The target is UPF0234 protein A7sIIA15_00760 from Actinomycetota, possibly a single domain of it.

Target sequence: MAADASFDVTSKIDRMELDNAINQAIREIDTRFDFKNTGSKIELEGEKVLIEADTEERAKAALDVVKDKMIKRGVSLKHLDAGAPQLSGKIYKIAAPLKEGISTENAKKIAKLVRDEGPKSVKTQIQGDELRVTSKSRDDLQATMAMIKDGGWDFAVQFTNFR

Starting nanobody, numbered sequentially rather than by an antibody scheme: QVQLQESGGGLVQAGGSLRLSCTASGRTDGTLLMGWFRQAPGKEREFVATVNLLIGTTDYADSVKGRFTISRDNAKNTVYLQMNSLKPEDTAVYYCAAGNNSFPLRPSNYNYWGQGTQVTVSS

In silico complex, binder last:
Amino acid sequence: MAADASFDVTSKIDRMELDNAINQAIREIDTRFDFKNTGSKIELEGEKVLIEADTEERAKAALDVVKDKMIKRGVSLKHLDAGAPQLSGKIYKIAAPLKEGISTENAKKIAKLVRDEGPKSVKTQIQGDELRVTSKSRDDLQATMAMIKDGGWDFAVQFTNFR
Amino acid sequence: QVQLQESGGGLVQAGGSLRLSCTASGRTDGTLLMGWFRQAPGKEREFVATVNLLIGTTDYADSVKGRFTISRDNAKNTVYLQMNSLKPEDTAVYYCAAGNNSFPLRPSNYNYWGQGTQVTVSS
């Protein structure tokens, strides 16, 4: 029996592009006169982006620079879970954890959409932090990929391992 | 294996237009993205444009948005790059690329490459 067609739904950050985005943001903060001598700082530390600044508004502005660079480098902002600025001593801090992987809860949301609204030939299988989508019909996979792409999720989705 | 063949390159005056074509042959049923990269002398290969062959979504480098348009003809297994308002800075070898994922920007995300076609824009 011929193998079905398939693709995987994933939520992964291209780490080289993220690094590029963060470095570009750091360089912009270092060169703009409205950030000079303000204590403004952007770091990528493990799985989170850390921002410090002397005022709440400057911390938010630095975060906006990070977001702009992420968009330009093709890294979805849905990977970034930025909190509100928090005052710590004399410095405002933003911690923005990075989100990757399709959680079981989110995988179930995708699977439900496919089951309820998608072609009946399409099957889904949760595999760790990814969701595998298979069908004997390539047209049905096309419709399903489009449906998932347009699903309005609050997490980033990408497709890989198309076969 | 997938083989990619580019055509349509050449010499053109600044402000002019060219249309590049890339035809895929072989086992194309696992190809999700097709698109274009370019490489000027002494520079690294850079992203230009890509299209998702299944759902039609496109991505463009900022430097070409509004001037270049990528399109596809699935019946011919061909993608096109319409390049308008060409500048000397667009001078490069243009490479067609194909991959099985939806990450468009880095060359390492693409499994198959064409031989390249030269585009030269004179001032």

All structures and binding changes described here are computational predictions, not measurements.

## Candidate 1: L54F and L105F

The binder receives L54F in CDR2 and L105F in CDR3, and the pair is predicted to be helpful. F54 keeps leucine's backbone hydrogen bond to target Q142 and its packing against Q142, M145 and F162, while also reaching target L141. Binder position 105 shifts from target R73 to G74. The larger ring at 54 may fill a mostly nonpolar patch better, although either mutation could account for the gain. Both are carried forward.

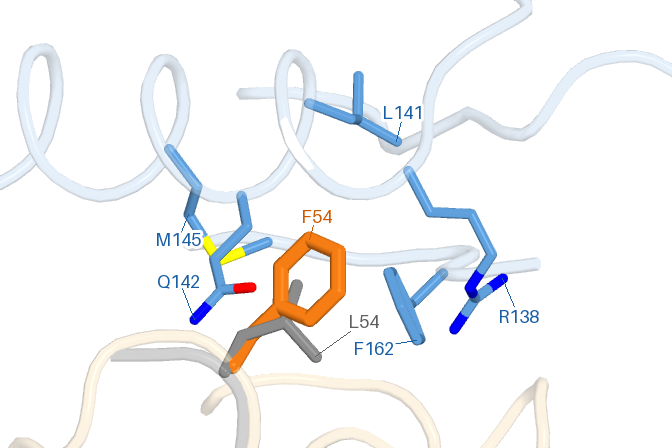
L54F, with the old side chain in gray, the new one in orange, and target R138, L141, Q142, M145 and F162 in blue. Only one of the repeated predictions is pictured each time, with dashes for its possible hydrogen bonds; a bond that most other predictions lack is treated as absent in the text.

## Candidate 2: L32G

L32G in CDR1 scores far below the best design so far. The leucine rests against target M145 and F162, and with glycine in its place no reliable binding pose emerges. Glycine removes the hydrophobic side chain and loosens the backbone, and either effect could explain the loss. L32 stays.

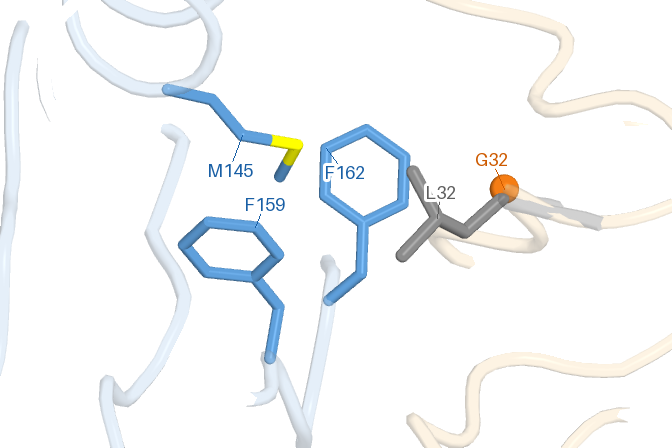
L32G, overlaid on the earlier pose, with target M145, F159 and F162.

## Candidate 3: T31V and P104Y

Combining T31V in CDR1 with P104Y in CDR3 brings a large predicted gain. Valine, like threonine, only grazes target F162. Proline has no consistent target contact, and tyrosine just brushes target G74. Elsewhere, binder framework residue D62 now lies against target K72, while binder F105 and R106 stop packing against target G74 and D14, respectively.

These modest contacts do not readily explain so large a gain. Replacing proline may let CDR3 settle differently, but neither mutation is tested alone. Both are kept.

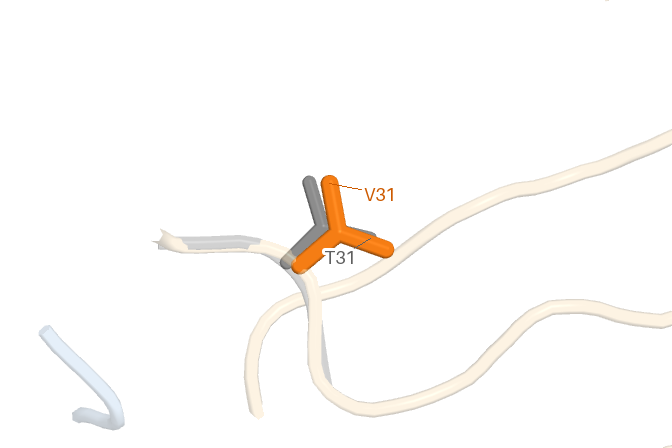
T31V, with no target residue near enough to be drawn.

## Candidate 4: G30V and L32F

Two CDR1 mutations, G30V and L32F, are computed to be strongly unfavorable. Beforehand, G30 lightly touches target F162 and L32 sits against target M145 and F162; afterward, the binder cannot be placed with confidence. Phenylalanine may be too bulky here, or valine may restrict a backbone shape that glycine allows. Neither is retained.

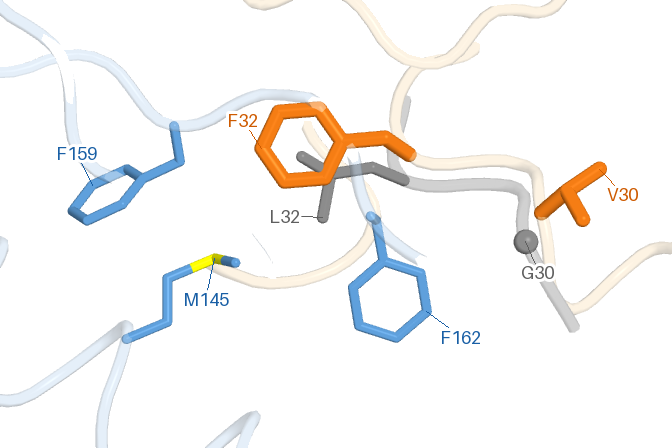
L32F and G30V, with target M145, F159 and F162.

## Candidate 5: L32I and N100Q

L32I in CDR1 and N100Q in CDR3 together give a large predicted loss. In the best design so far, L32 meets target M145 and F162, and the backbone of binder N100 hydrogen-bonds to that of F162. The candidate has no dependable pose to compare. Moving a branch point and adding a methylene look conservative, yet either might disturb a close fit. Both are dropped.

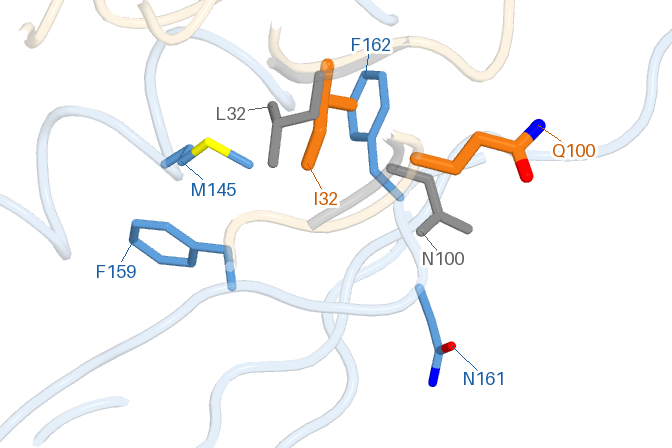
L32I and N100Q, overlaid on the earlier pose, with target M145, F159, N161 and F162.

## Candidate 6: D29W and F54M

With D29W in CDR1 and F54M in CDR2, the binder scores far below the best design so far. W29 trades a backbone hydrogen bond to target R138 for glancing contact with R138, F162 and R163. M54 keeps most of phenylalanine's partners but misses target L141.

The effects spread along the target strand. Binder N100 loses its backbone bond to F162, and binder N101 and S102 lose their packing against T160 and F159. New contacts, such as binder L32 with target F159, apparently do not compensate, and the pair is discarded.

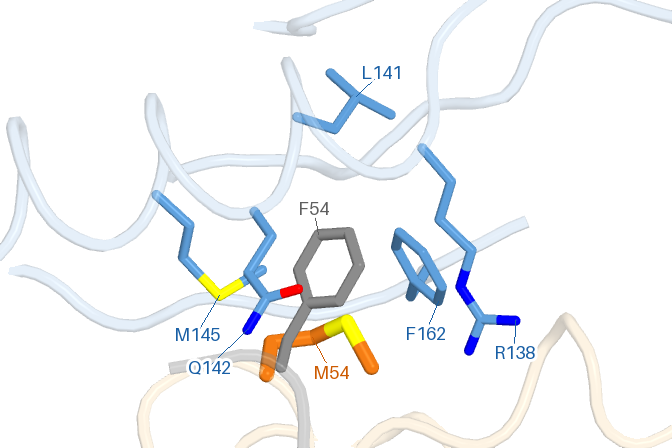
F54M, with target R138, L141, Q142, M145 and F162.

## Candidate 7: G30Y and F105L

G30Y in CDR1, paired with the reversion F105L in CDR3, is predicted to be very harmful. Y30 reaches target R163, whereas glycine only skims F162. Binder F105 by now lies against target E17 and R73, and leucine retains only R73. Binder F54, D62 and F103 also lose their packing against target L141, K72 and T10, respectively. One new contact may thus come at the expense of fit across the interface. Neither mutation is kept.

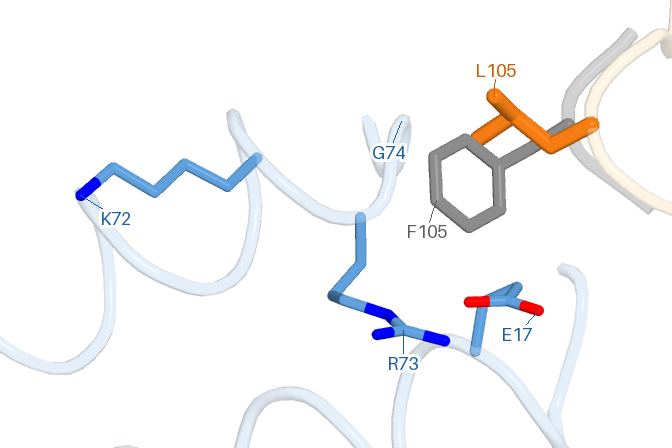
F105L, with target E17, K72, R73 and G74.

## Candidate 8: L32W and I55V

L32W in CDR1 and I55V in CDR2 produce a large predicted loss. Tryptophan keeps target F162 but leaves M145 for T160 and N161. The shorter valine keeps target M145 but exchanges A146 and K149 for Q142 and F162. Among other changes, binder N100 loses its backbone bond to target F162, and binder F54 loses target L141. The pattern suggests that the binder shifts, perhaps to accommodate the bulky indole. L32 and I55 remain.

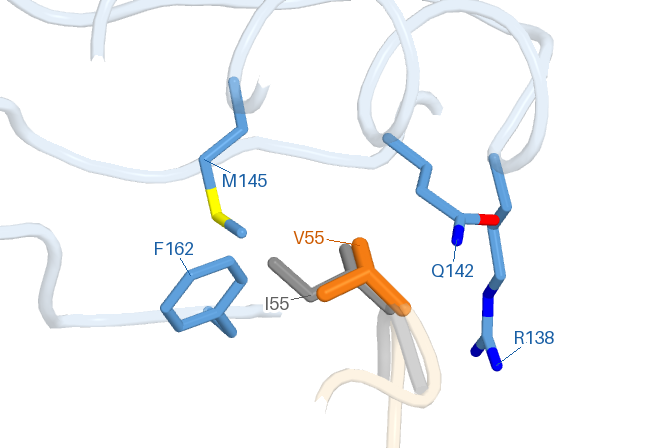
I55V, with the earlier binder overlaid on the new pose, beside target R138, Q142, M145 and F162.

## Candidate 9: D29E and T57W

The next pair, D29E in CDR1 and T57W in CDR2, is computed to be highly unfavorable. E29 preserves the backbone hydrogen bond to target R138. Threonine packs against target K149, which tryptophan hardly touches despite its size. Binder F54, S102 and F103 lose packing against target L141, F159 and T10, respectively, suggesting a wider disturbance that cannot be assigned to either mutation. Both are set aside.

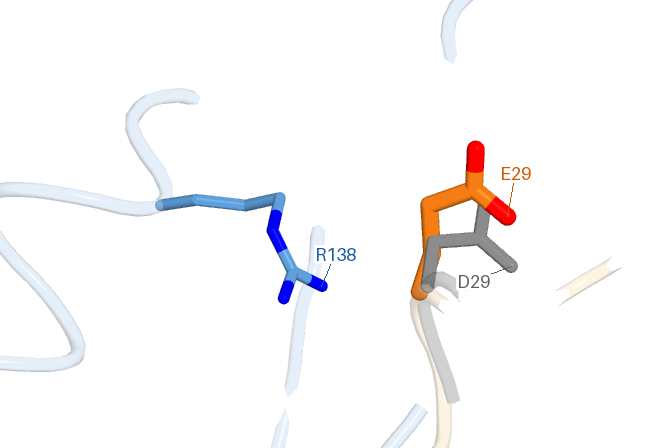
D29E, with target R138.

## Candidate 10: F103W and F105Q

Introducing F103W and F105Q into CDR3 gives a candidate that scores far below the best design so far. W103 meets the same target residues as phenylalanine: T10, K12, Q158 and T160. Q105 keeps target R73 but loses E17. A flexible, polar glutamine may cover the aliphatic stems of these charged residues less well than a flat ring, though tryptophan's bulk could also contribute. Both phenylalanines stay.

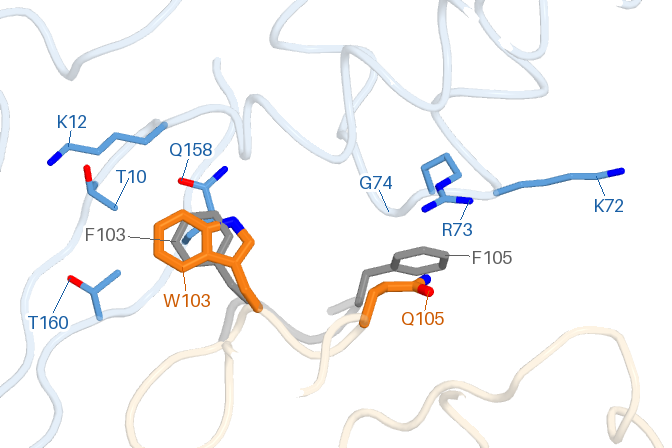
F103W and F105Q, with target T10, K12, K72, R73, G74, Q158 and T160.

## Candidate 11: G30A and F103V

G30A in CDR1 and F103V in CDR3 are together predicted to be very harmful. No trustworthy pose is found, so the new contacts are unknown. Valine may be too small to span target T10, K12, Q158 and T160 as phenylalanine does. Binder G30 scarcely meets target F162 but may matter for loop shape: every replacement accompanies a large loss, although always alongside another mutation. The pair is not adopted.

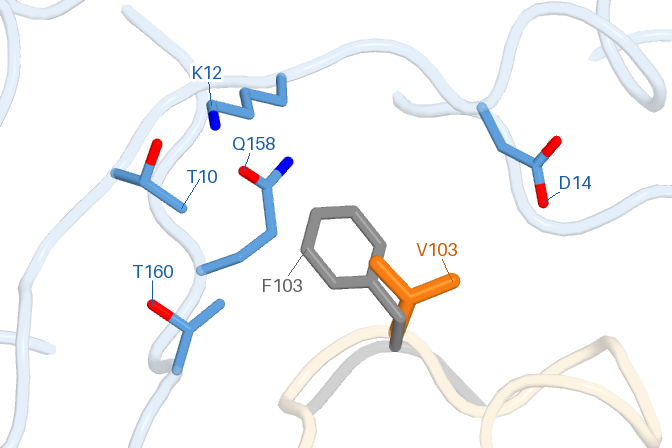
F103V, overlaid on the earlier pose, with target T10, K12, D14, Q158 and T160.

## Candidate 12: F105Y

F105Y alone in CDR3 scores below the best design so far. Both rings rest against target E17 and R73, so the contacts do not explain the difference. The added hydroxyl may be costly to remove from water if it finds no good hydrogen-bond partner. F105 is retained.

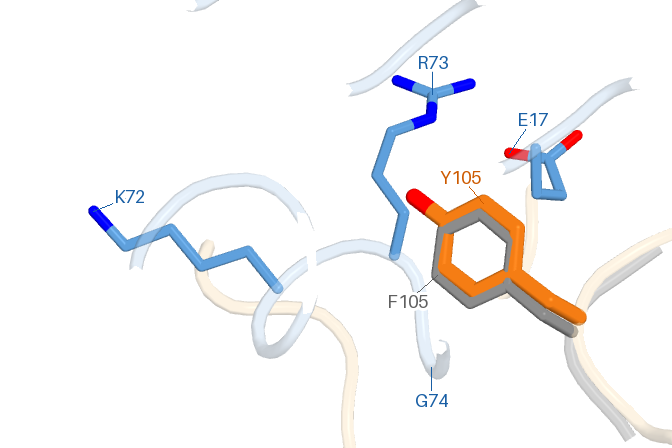
F105Y, with target E17, K72, R73 and G74.

## Candidate 13: N52L and F54I

In CDR2, N52L and F54I lead to a large predicted loss. Position 52 gives up its faint contact with target M145. I54 still meets target Q142, M145 and F162, but loses L141 and the backbone hydrogen bond to Q142. Binder D29 and N100 gain packing against target R138 and F162, respectively. As with methionine, the result is consistent with a preference for phenylalanine's reach at 54, though N52L may share the blame. Neither is kept.

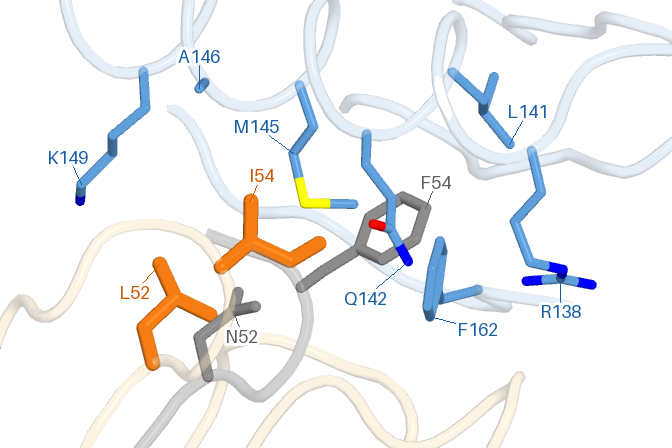
F54I and N52L, with target R138, L141, Q142, M145, A146, K149 and F162.

## Candidate 14: R106N

The single CDR3 mutation R106N is computed to be favorable. Arginine forms salt bridges with target D14 and E17 and lies against M16 and E17. Asparagine instead hydrogen-bonds to D14 and packs against D14 and E17, while binder N109 gains its own hydrogen bond to D14. Exposed salt bridges often contribute little net energy, and a short amide may suit this acidic patch with less loss of side-chain freedom. N106 is carried forward.

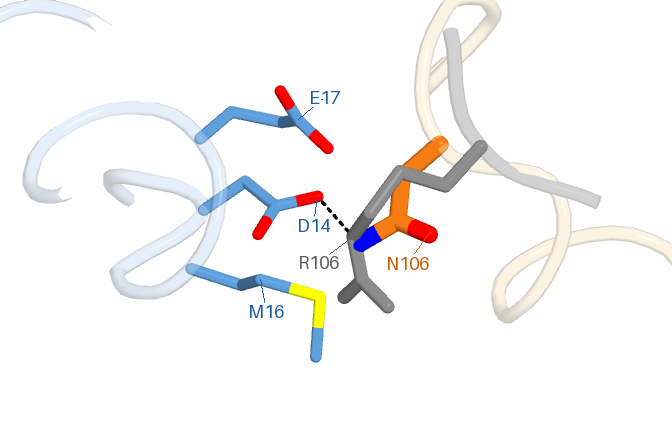
R106N, with target D14, M16 and E17.

## Candidate 15: I55M and N106Q

With I55M in CDR2 and N106Q in CDR3, the candidate scores far below the best design so far. Before the change, I55 contacts target M145, A146 and K149, and binder N106 hydrogen-bonds to target D14. Afterward, the pose is too uncertain to interpret. Both replacements are longer and more flexible, so either may spoil a compact fit. Both are rejected.

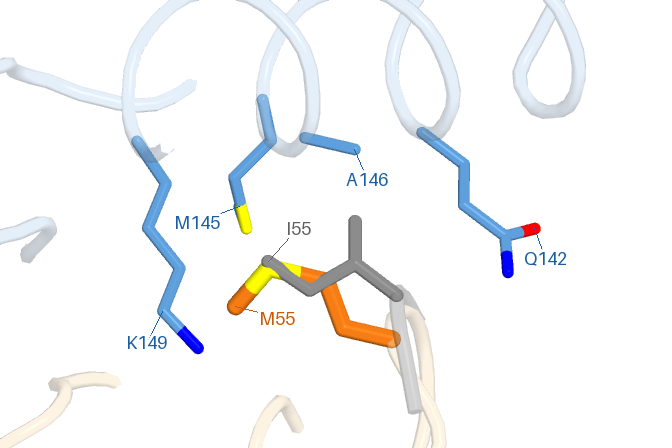
I55M, with target Q142, M145, A146 and K149.

## The resulting design

Candidate 14 is the best overall. It carries T31V, L54F, P104Y, L105F and R106N, scores far above the starting nanobody, and has a confidently predicted interface.

Final sequence: QVQLQESGGGLVQAGGSLRLSCTASGRTDGVLLMGWFRQAPGKEREFVATVNLFIGTTDYADSVKGRFTISRDNAKNTVYLQMNSLKPEDTAVYYCAAGNNSFYFNPSNYNYWGQGTQVTVSS

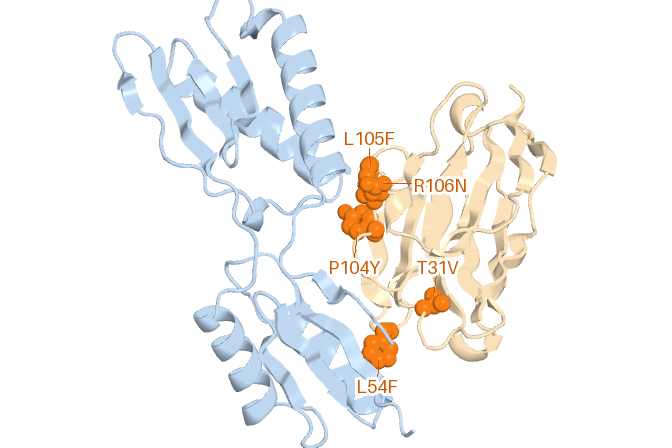
The final complex, with the target in pale blue, the binder in pale orange, and side chains that differ from the start as orange spheres.

## What the predictions favor

The predictions favor a closely fitted hydrophobic cluster around target M145 and F162. The binder supplies leucine at 32, phenylalanine at 54 reaching target L141, and isoleucine at 55 along the target helix. Backbone hydrogen bonds flank this cluster, linking binder D29 to target R138, and binder N100 and S102 to target N161, F162 and F159.

In CDR3, the favored design has aromatic rings at 103 to 105. F103 covers target T10, K12, Q158 and T160, Y104 meets target G74, and F105 lies against target E17 and R73. Asparagine is preferred to arginine at 106, where it joins binder N109 in bonding to target D14. Binder D62 adds a salt bridge to target K72.

The clearest changes to avoid are removing the side chain at binder position 32 and adding a hydroxyl to F105. Paired mutations also argue, less directly, against replacing G30, reshaping residues 32, 54, 55 or 103, placing tryptophan at 29 or 57, and lengthening the amides at 100 or 106.